# Replacements in a minibinder against a phasin domain-containing protein

The target is a phasin domain-containing protein: MANKVDSAEAVSKVTNSAIEKSQEIFAKSTAASEKFVEGLIEVNASAFKGAEVVAKKAYDNYVSNVTTSFDDAKALAKSADVAEFVKTASSTVTKSAETYSTQGKELAELSQKIFKDNLEMTKKFYASAFKAA

The starting binder is: SDDDDEEAAKKELKRLIREAKRLAKEILRKLAKKPNSFMNAMTKMNLNLFLEFLEEVDDSSPVILVIMRAEIAYLKKLLRKVSQ

Folding the sequences together gives this model.
Amino acid sequence: MANKVDSAEAVSKVTNSAIEKSQEIFAKSTAASEKFVEGLIEVNASAFKGAEVVAKKAYDNYVSNVTTSFDDAKALAKSADVAEFVKTASSTVTKSAETYSTQGKELAELSQKIFKDNLEMTKKFYASAFKAA
Amino acid sequence: SDDDDEEAAKKELKRLIREAKRLAKEILRKLAKKPNSFMNAMTKMNLNLFLEFLEEVDDSSPVILVIMRAEIAYLKKLLRKVSQ
């Protein structure tokens, strides 16, 4: 039992242990790779969704502004005299300036929130992915 | 032998980090020449964050090496798309 048989058993045990360890590492690595790819897809999908949300808000503002411009033109066309025309034009300019300022602020805040949310999601994704073992 | 395997894994990790950094920086250079759309700005932000995480990676386990290779494959696809 001390010579060739003991050596053959020792080699077999080491070989079987190496196979089992290799199988475990392969399974863990495959699972980690799949989870990582799924996470990359989710982060990218979130980024595209964020871009869509910002673009839709900007488009809705544009449509609203065009609608208001037609209404303002109609109001100006109804002016009875020059004094009423000037008063209406001044009111229109003031209201438009307030509207554009508010829209710009809201769009900037929306964009900043979406960037921040994506940044936090991306940080959590990479932290989770590189801490996996 | 366990010490040799560990040293080989550390060397491979350093190689993968260098390649990932090279790819990320090249993508950032190409994006800098493009209009700064919301999507491009987001991509630049995410690549810069990835570069920051690469400075902290020091685990050379087989799982991490596989994850690094998957990230490099993704970066190669992204570089190809940005180059079009």

Binding has not been measured here, and every structure and outcome below is a computed prediction.

## Met39Glu

The starting binder is the first parent, the design against which a replacement is judged. What happens when Met39, in its second helix, becomes glutamate?

Result: The design is predicted to bind worse, so the parent stays. Met39 lies against the target's Ala47, Phe48 and Ala51, while the variant cannot be placed reliably on the target. A charged carboxylate probably suits this nonpolar patch poorly.

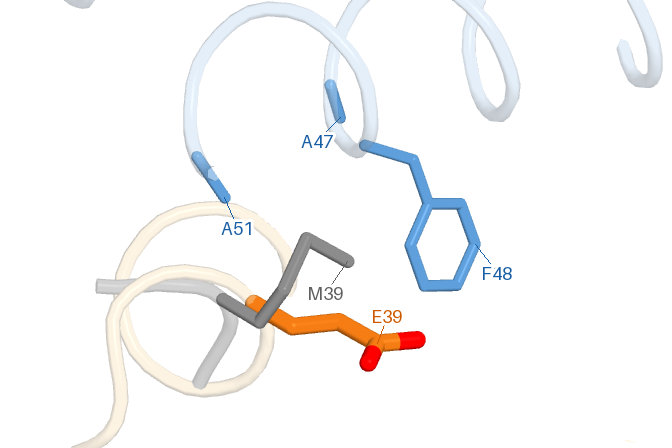
Met39Glu laid onto the parent's pose, with the old side chain gray, the new one orange, and target residues Ala47, Phe48 and Ala51 blue. In every panel, a dashed line is a polar contact in that particular model; the discussion ignores those that don't recur across predictions.

## Phe53Ala

How does the binder fare with alanine in place of Phe53, further along the second helix?

Result: Predicted affinity is far higher, and this design becomes the parent. Phenylalanine touches the target's Lys123, Tyr126 and Ala127, whereas alanine meets Tyr126 and Phe130. The binder's Glu71 also gains contact with target Tyr126. Removing a rigid ring may let the binder settle more comfortably around these aromatic residues.

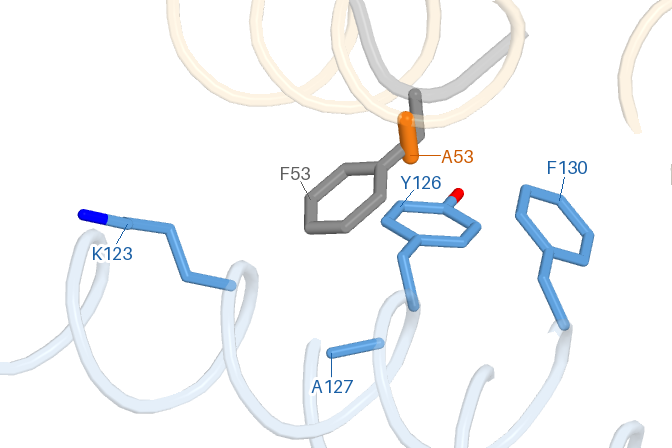
Phe53Ala with target residues Lys123, Tyr126, Ala127 and Phe130.

## Ile67Phe

What follows from replacing Ile67, in the binder's third helix, with phenylalanine?

Result: This design is predicted to bind far worse, and isoleucine is retained. Ile67 fits among the target's Ala32, Phe36 and Phe130. The variant yields no trustworthy arrangement of the complex, so its contacts are unknown, but the larger ring plausibly crowds this space.

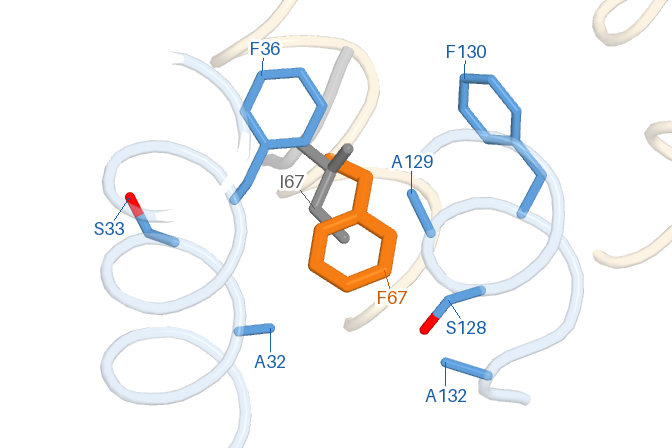
Ile67Phe with target residues including Ala32, Phe36 and Phe130.

## Leu49Val

Does valine at the binder's position 49, in the second helix, do better or worse than leucine?

Result: Valine is predicted to bind better and is carried forward. Leucine contacts the target's Leu119, Thr122 and Lys123; valine keeps Thr122 and Lys123 but lets go of Leu119. A shorter side chain may fit more easily between the helices, though the contacts alone do not explain the gain.

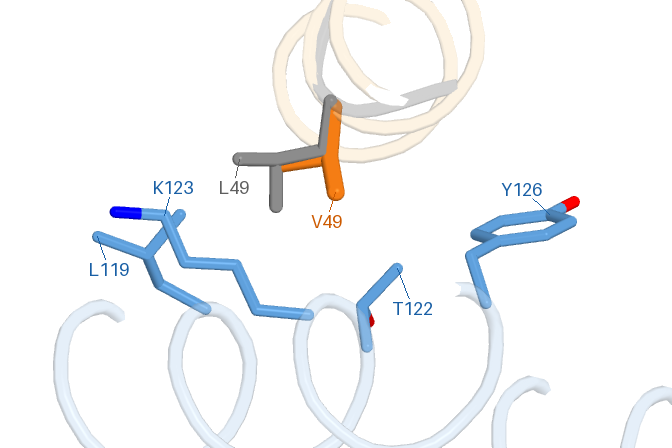
Leu49Val with target residues Leu119, Thr122, Lys123 and Tyr126.

## Met42Phe

What is the effect of exchanging Met42, in the binder's second helix, for phenylalanine?

Result: Predicted affinity is lower, and the parent stands. Methionine rests against the target's Ala47, Phe115 and Asn118. The ring trades Phe115 for target Val43, and the binder's Asn46 loses its hydrogen bond to Asn118. A stiff side chain here seems to disturb the polar contact one helical turn away.

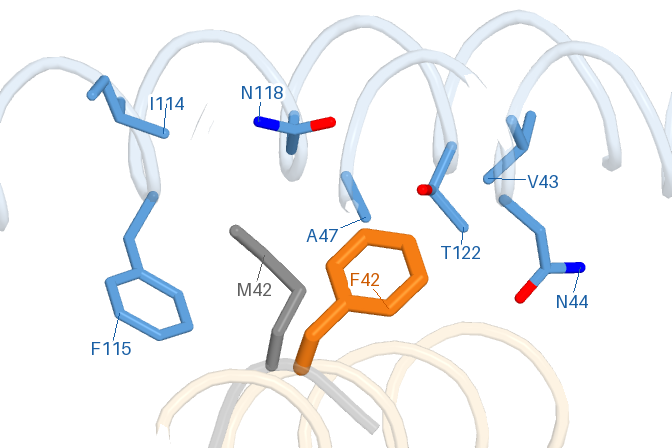
Met42Phe with target residues including Val43, Ala47, Phe115 and Asn118.

## Glu71Asp

Aspartate has glutamate's charge and is one carbon shorter. How does it serve at position 71, in the binder's third helix?

Result: Predicted affinity is far lower, so Glu71 stays. In the parent, glutamate lies against the target's Phe36 and Tyr126 and forms a hydrogen bond with the latter. No dependable pose emerges with aspartate, which is probably too short to make that bond.

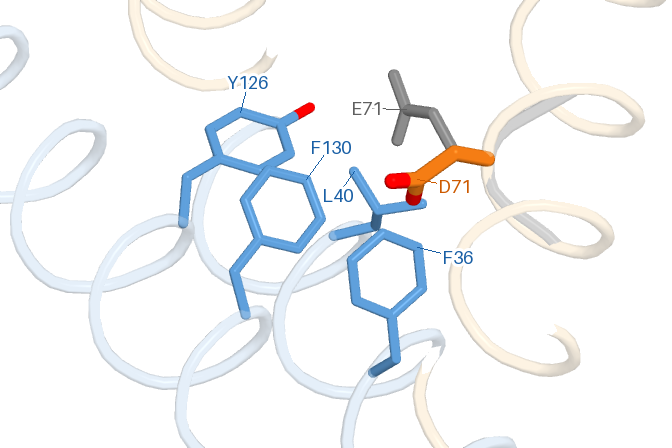
Glu71Asp laid onto the parent's pose, with target residues Phe36, Leu40, Tyr126 and Phe130.

## Phe50Ile

What if Phe50, in the binder's second helix, becomes isoleucine?

Result: The design is predicted to bind about as well as the parent, which is kept. Phenylalanine touches the target's Tyr126 and Phe130. Isoleucine reaches only Tyr126, while the binder's Ile64 picks up target Ala132. An aromatic ring appears dispensable here when another hydrophobic group takes its place.

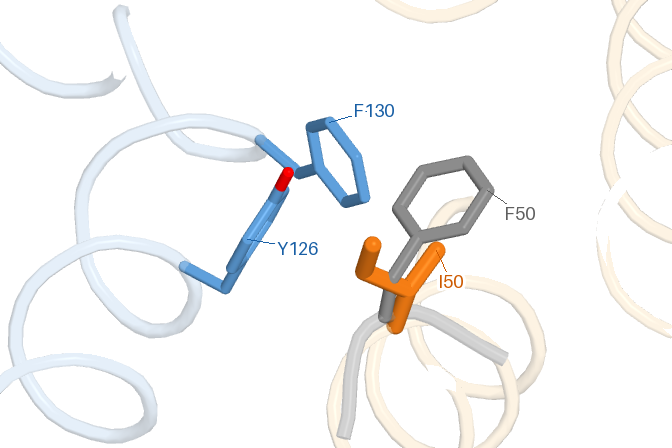
Phe50Ile with target residues Tyr126 and Phe130.

## Ser61Val

Ser61 sits in the loop before the binder's third helix. What does valine do there?

Result: Predicted affinity is essentially unchanged, and serine remains. Serine only grazes the target's Ala133, whereas valine contacts Lys131 and Ala132. Binder Glu56 gains a salt bridge to target Lys131, and binder Asp58 a backbone hydrogen bond to target Phe130. However, the binder's Pro62 and Val63 part from the target's Ile25 and Lys28, so gains and losses may cancel.

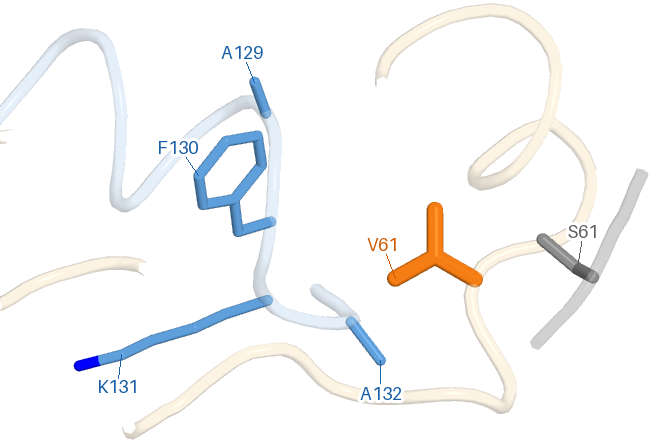
Ser61Val, with the parent laid onto the new pose, beside target residues Ala129, Phe130, Lys131 and Ala132.

## Pro62Gln

Does it matter if Pro62, at the start of the binder's third helix, becomes glutamine?

Result: The two designs are predicted to bind similarly, and the parent is kept. Both side chains touch the target's Ile25, suggesting that this contact does not depend on proline's ring.

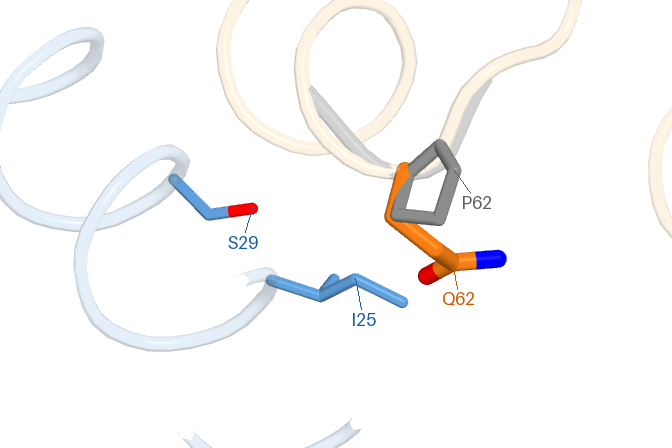
Pro62Gln with target residues Ile25 and Ser29.

## Met45Trp

How does tryptophan compare with Met45 in the binder's second helix?

Result: With tryptophan the design is predicted to bind worse, and it is set aside. Methionine stretches across the target's Phe115, Asn118 and Leu119, but tryptophan meets only Leu119. The broad indole apparently cannot follow the surface as a flexible chain does.

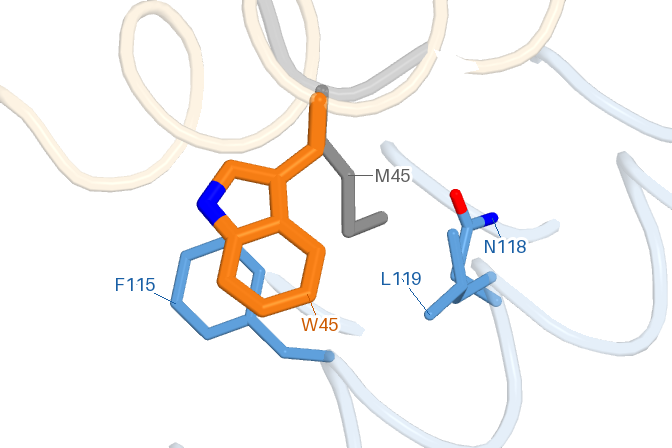
Met45Trp with target residues Phe115, Asn118 and Leu119.

## Glu71Tyr

What happens when the binder's Glu71 is replaced by tyrosine?

Result: Predicted affinity holds about level, so glutamate stays. Tyrosine preserves the contacts with target Phe36 and Tyr126, including the hydrogen bond, and adds Leu40. Elsewhere, binder Asn46 swaps its hydrogen bond to target Asn118 for one to Tyr126, binder Met45 gains target Thr122, and binder Phe38 and Ala41 leave target Phe115. Taken with aspartate, this suggests that reach and hydrogen bonding matter more at position 71 than charge.

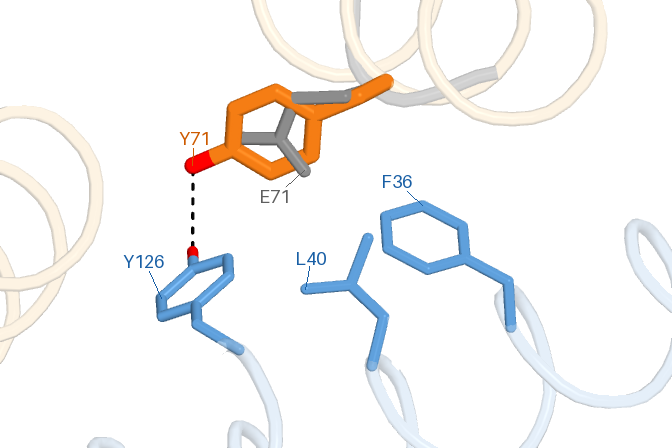
Glu71Tyr with target residues Phe36, Leu40 and Tyr126.

## Phe38Val

Phe38 lies early in the binder's second helix. What comes of replacing it with valine?

Result: There is little change in predicted affinity, and the parent continues. The ring covers the target's Gly50, Ala51, Val54, Ser111, Ile114 and Phe115. Valine retains Ala51, Val54 and Phe115, and the binder's Met42 takes up Ile114, which may offset the smaller footprint.

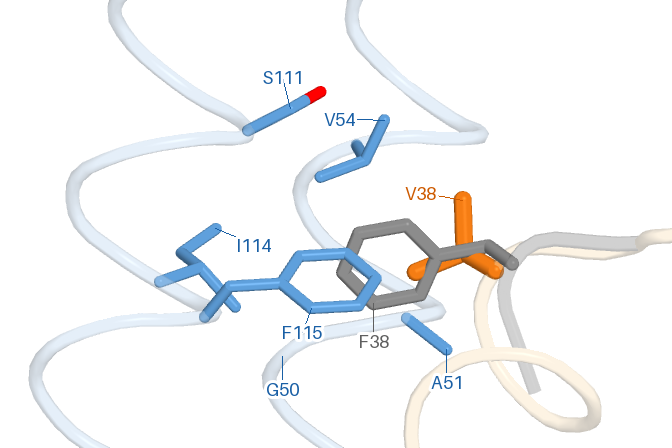
Phe38Val with target residues Gly50, Ala51, Val54, Ser111, Ile114 and Phe115.

## Phe50Tyr

Tyrosine adds a hydroxyl to the ring of the binder's Phe50. What is the effect?

Result: The design is predicted to bind far worse, and phenylalanine is kept. Either ring contacts the target's Tyr126 and Phe130, but with tyrosine the binder's Leu54 loses touch with Phe130. That change hardly explains so large a drop. Since isoleucine is tolerated, the cost may lie in burying a polar hydroxyl among hydrophobic neighbors.

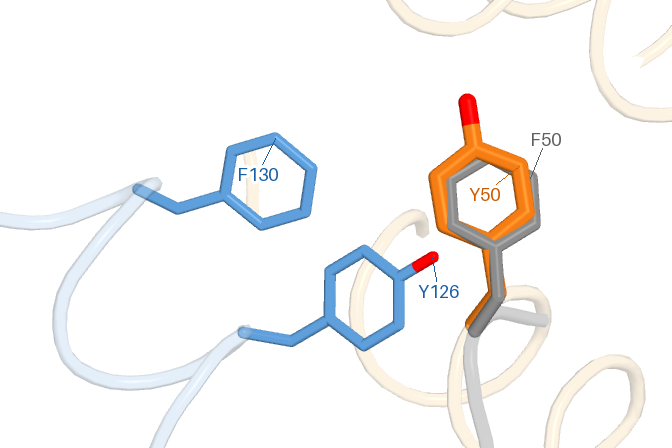
Phe50Tyr with target residues Tyr126 and Phe130.

## Ala41Val

How does the binder respond when Ala41, in its second helix, grows to valine?

Result: It is predicted to bind much as before, and alanine stays. Both residues touch the target's Phe115. Binder Asp59 gains contact with target Ala133, while binder Met45 loses target Asn118. There seems to be room for the extra methyl groups but little benefit from them.

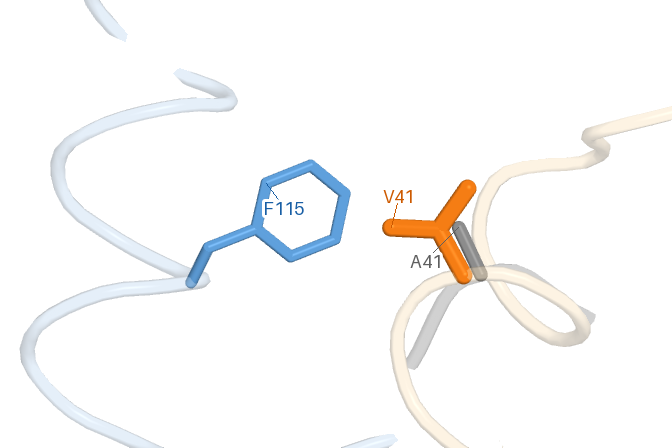
Ala41Val with target residue Phe115.

## Met42Tyr

What does tyrosine do in place of the binder's Met42?

Result: Predicted affinity is lower, and methionine is retained. Tyrosine keeps the target's Ala47 and Asn118 but loses Phe115, and the hydrogen bond from binder Asn46 to Asn118 disappears. The binder's Phe38 and Val63 also separate from target Ser111 and Lys28, respectively. Both aromatic replacements give up Phe115 and the same hydrogen bond, which points to the ring as the likely problem.

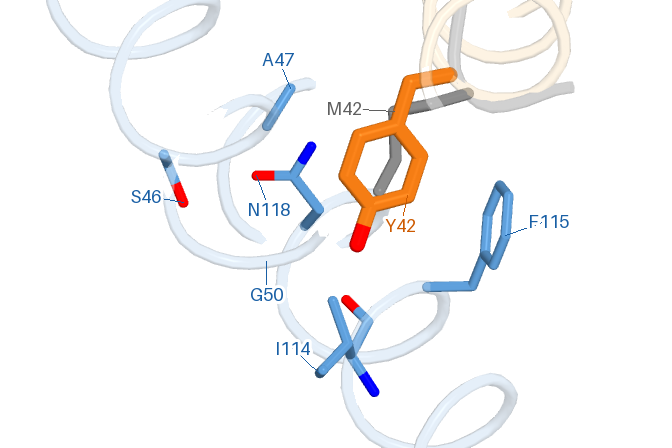
Met42Tyr with target residues including Ala47, Phe115 and Asn118.

## Ala70Ile

What results from putting isoleucine in place of Ala70, in the binder's third helix?

Result: Predicted affinity is about the same, leaving the parent in place. Alanine touches only the target's Phe36, and isoleucine adds Ser33 and Val37. The binder's Val66 meanwhile loses target Ser29, so contact may simply be redistributed along the helix.

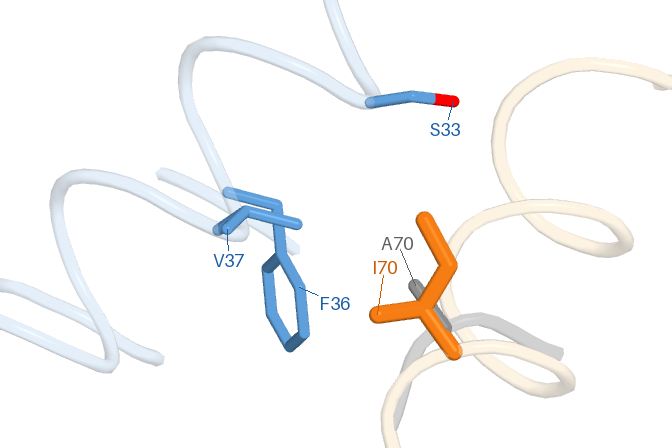
Ala70Ile with target residues Ser33, Phe36 and Val37.

## Asn46Gln

Glutamine carries asparagine's amide on a longer chain. How does it fare at position 46, in the binder's second helix?

Result: This design is predicted to bind better and becomes the parent. Asparagine forms hydrogen bonds with the target's Asn118 and Thr122; glutamine bonds only to Asn118 while still resting against Thr122. Binder Phe38 loses target Gly50 and Phe115, and binder Ala41 also loses Phe115. The longer chain might meet Asn118 with better geometry, but the contacts do not account for the improvement.

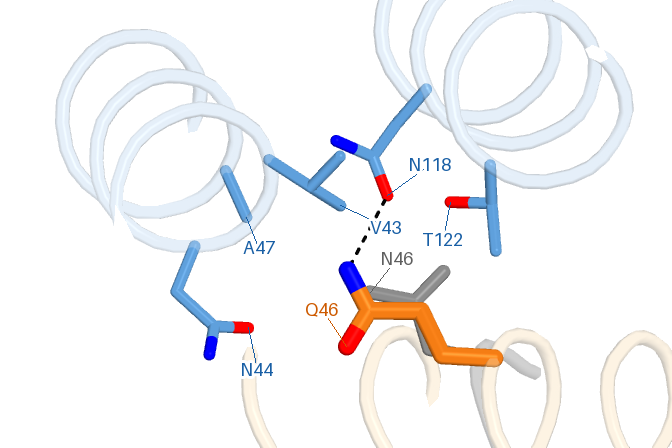
Asn46Gln with target residues Val43, Asn44, Ala47, Asn118 and Thr122.

## Ala53Met

What happens if the alanine now at the binder's position 53 becomes methionine?

Result: The design is predicted to bind about equally well, and alanine remains. Methionine keeps the target's Tyr126 and Phe130 and adds Ala127, while binder Leu54 loses Phe130. Because a long, flexible chain is tolerated, the original phenylalanine's drawback is more likely its rigid shape than size alone.

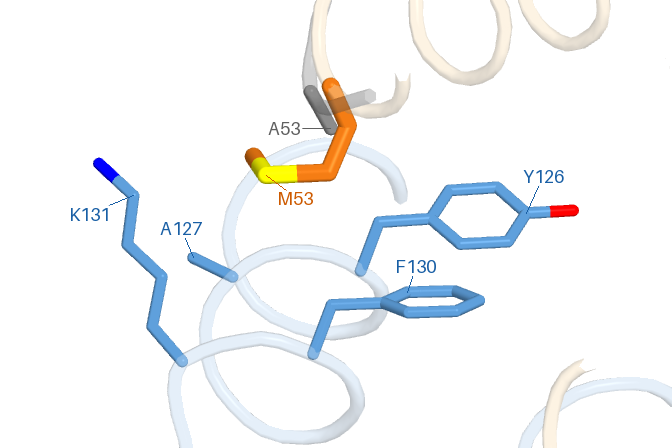
Ala53Met with target residues Tyr126, Ala127, Phe130 and Lys131.

## Ala70His

How does histidine compare with the binder's Ala70?

Result: Predicted affinity scarcely moves, and the parent is kept. Histidine maintains contact with the target's Phe36, reaches Val37 and Ser33, and forms a hydrogen bond with that serine. Binder Ile67 gains target Ala32, while binder Val66 loses target Ser29. The new bond may only repay the cost of stripping water from its partners.

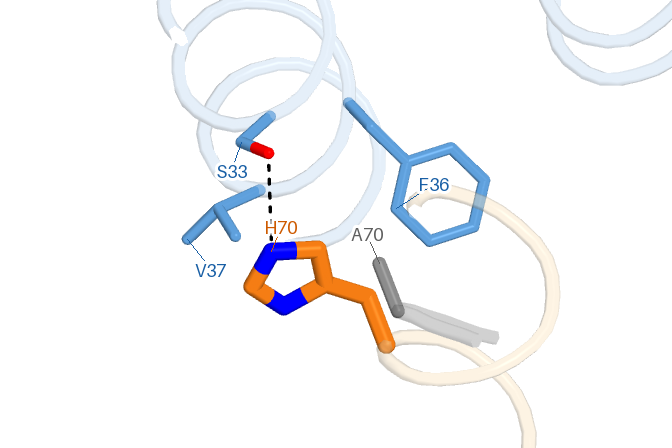
Ala70His with target residues Ser33, Phe36 and Val37.

## Asn46Gln, Leu49Val and Phe53Ala together

The best design carries these three replacements, has a confidently modelled interface, and is predicted to bind far better than the starting binder.

Its sequence is: SDDDDEEAAKKELKRLIREAKRLAKEILRKLAKKPNSFMNAMTKMQLNVFLEALEEVDDSSPVILVIMRAEIAYLKKLLRKVSQ

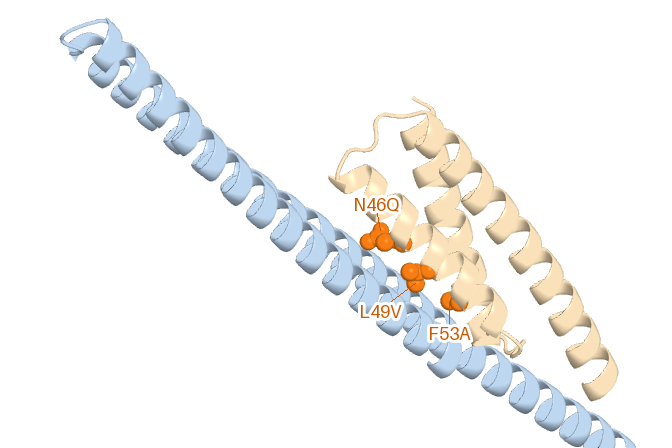
The whole final complex, with the target pale blue, the binder pale orange, and side chains that differ from the start as orange spheres.

## What this target wants from a binder

The predictions favor a largely hydrophobic face built from the binder's second and third helices. Flexible methionines suit binder positions 39, 42 and 45, facing the target surface around Ala47, Phe115 and Leu119. Near the target's Tyr126 and Phe130, they favor a nonpolar residue at binder position 50, alanine or methionine at 53, and isoleucine at 67. Valine is preferred to leucine at 49.

The favored polar residues have reach: glutamine at binder position 46 bonds to target Asn118, and glutamate or tyrosine at 71 bonds to target Tyr126. Binder positions 38, 41, 61, 62 and 70 tolerate the replacements tried, and added contacts there bring no clear predicted gain.

The binder residues to avoid, according to the predictions, are glutamate at 39, aspartate at 71, tyrosine at 50, and bulky aromatic rings at 42, 45, 53 and 67.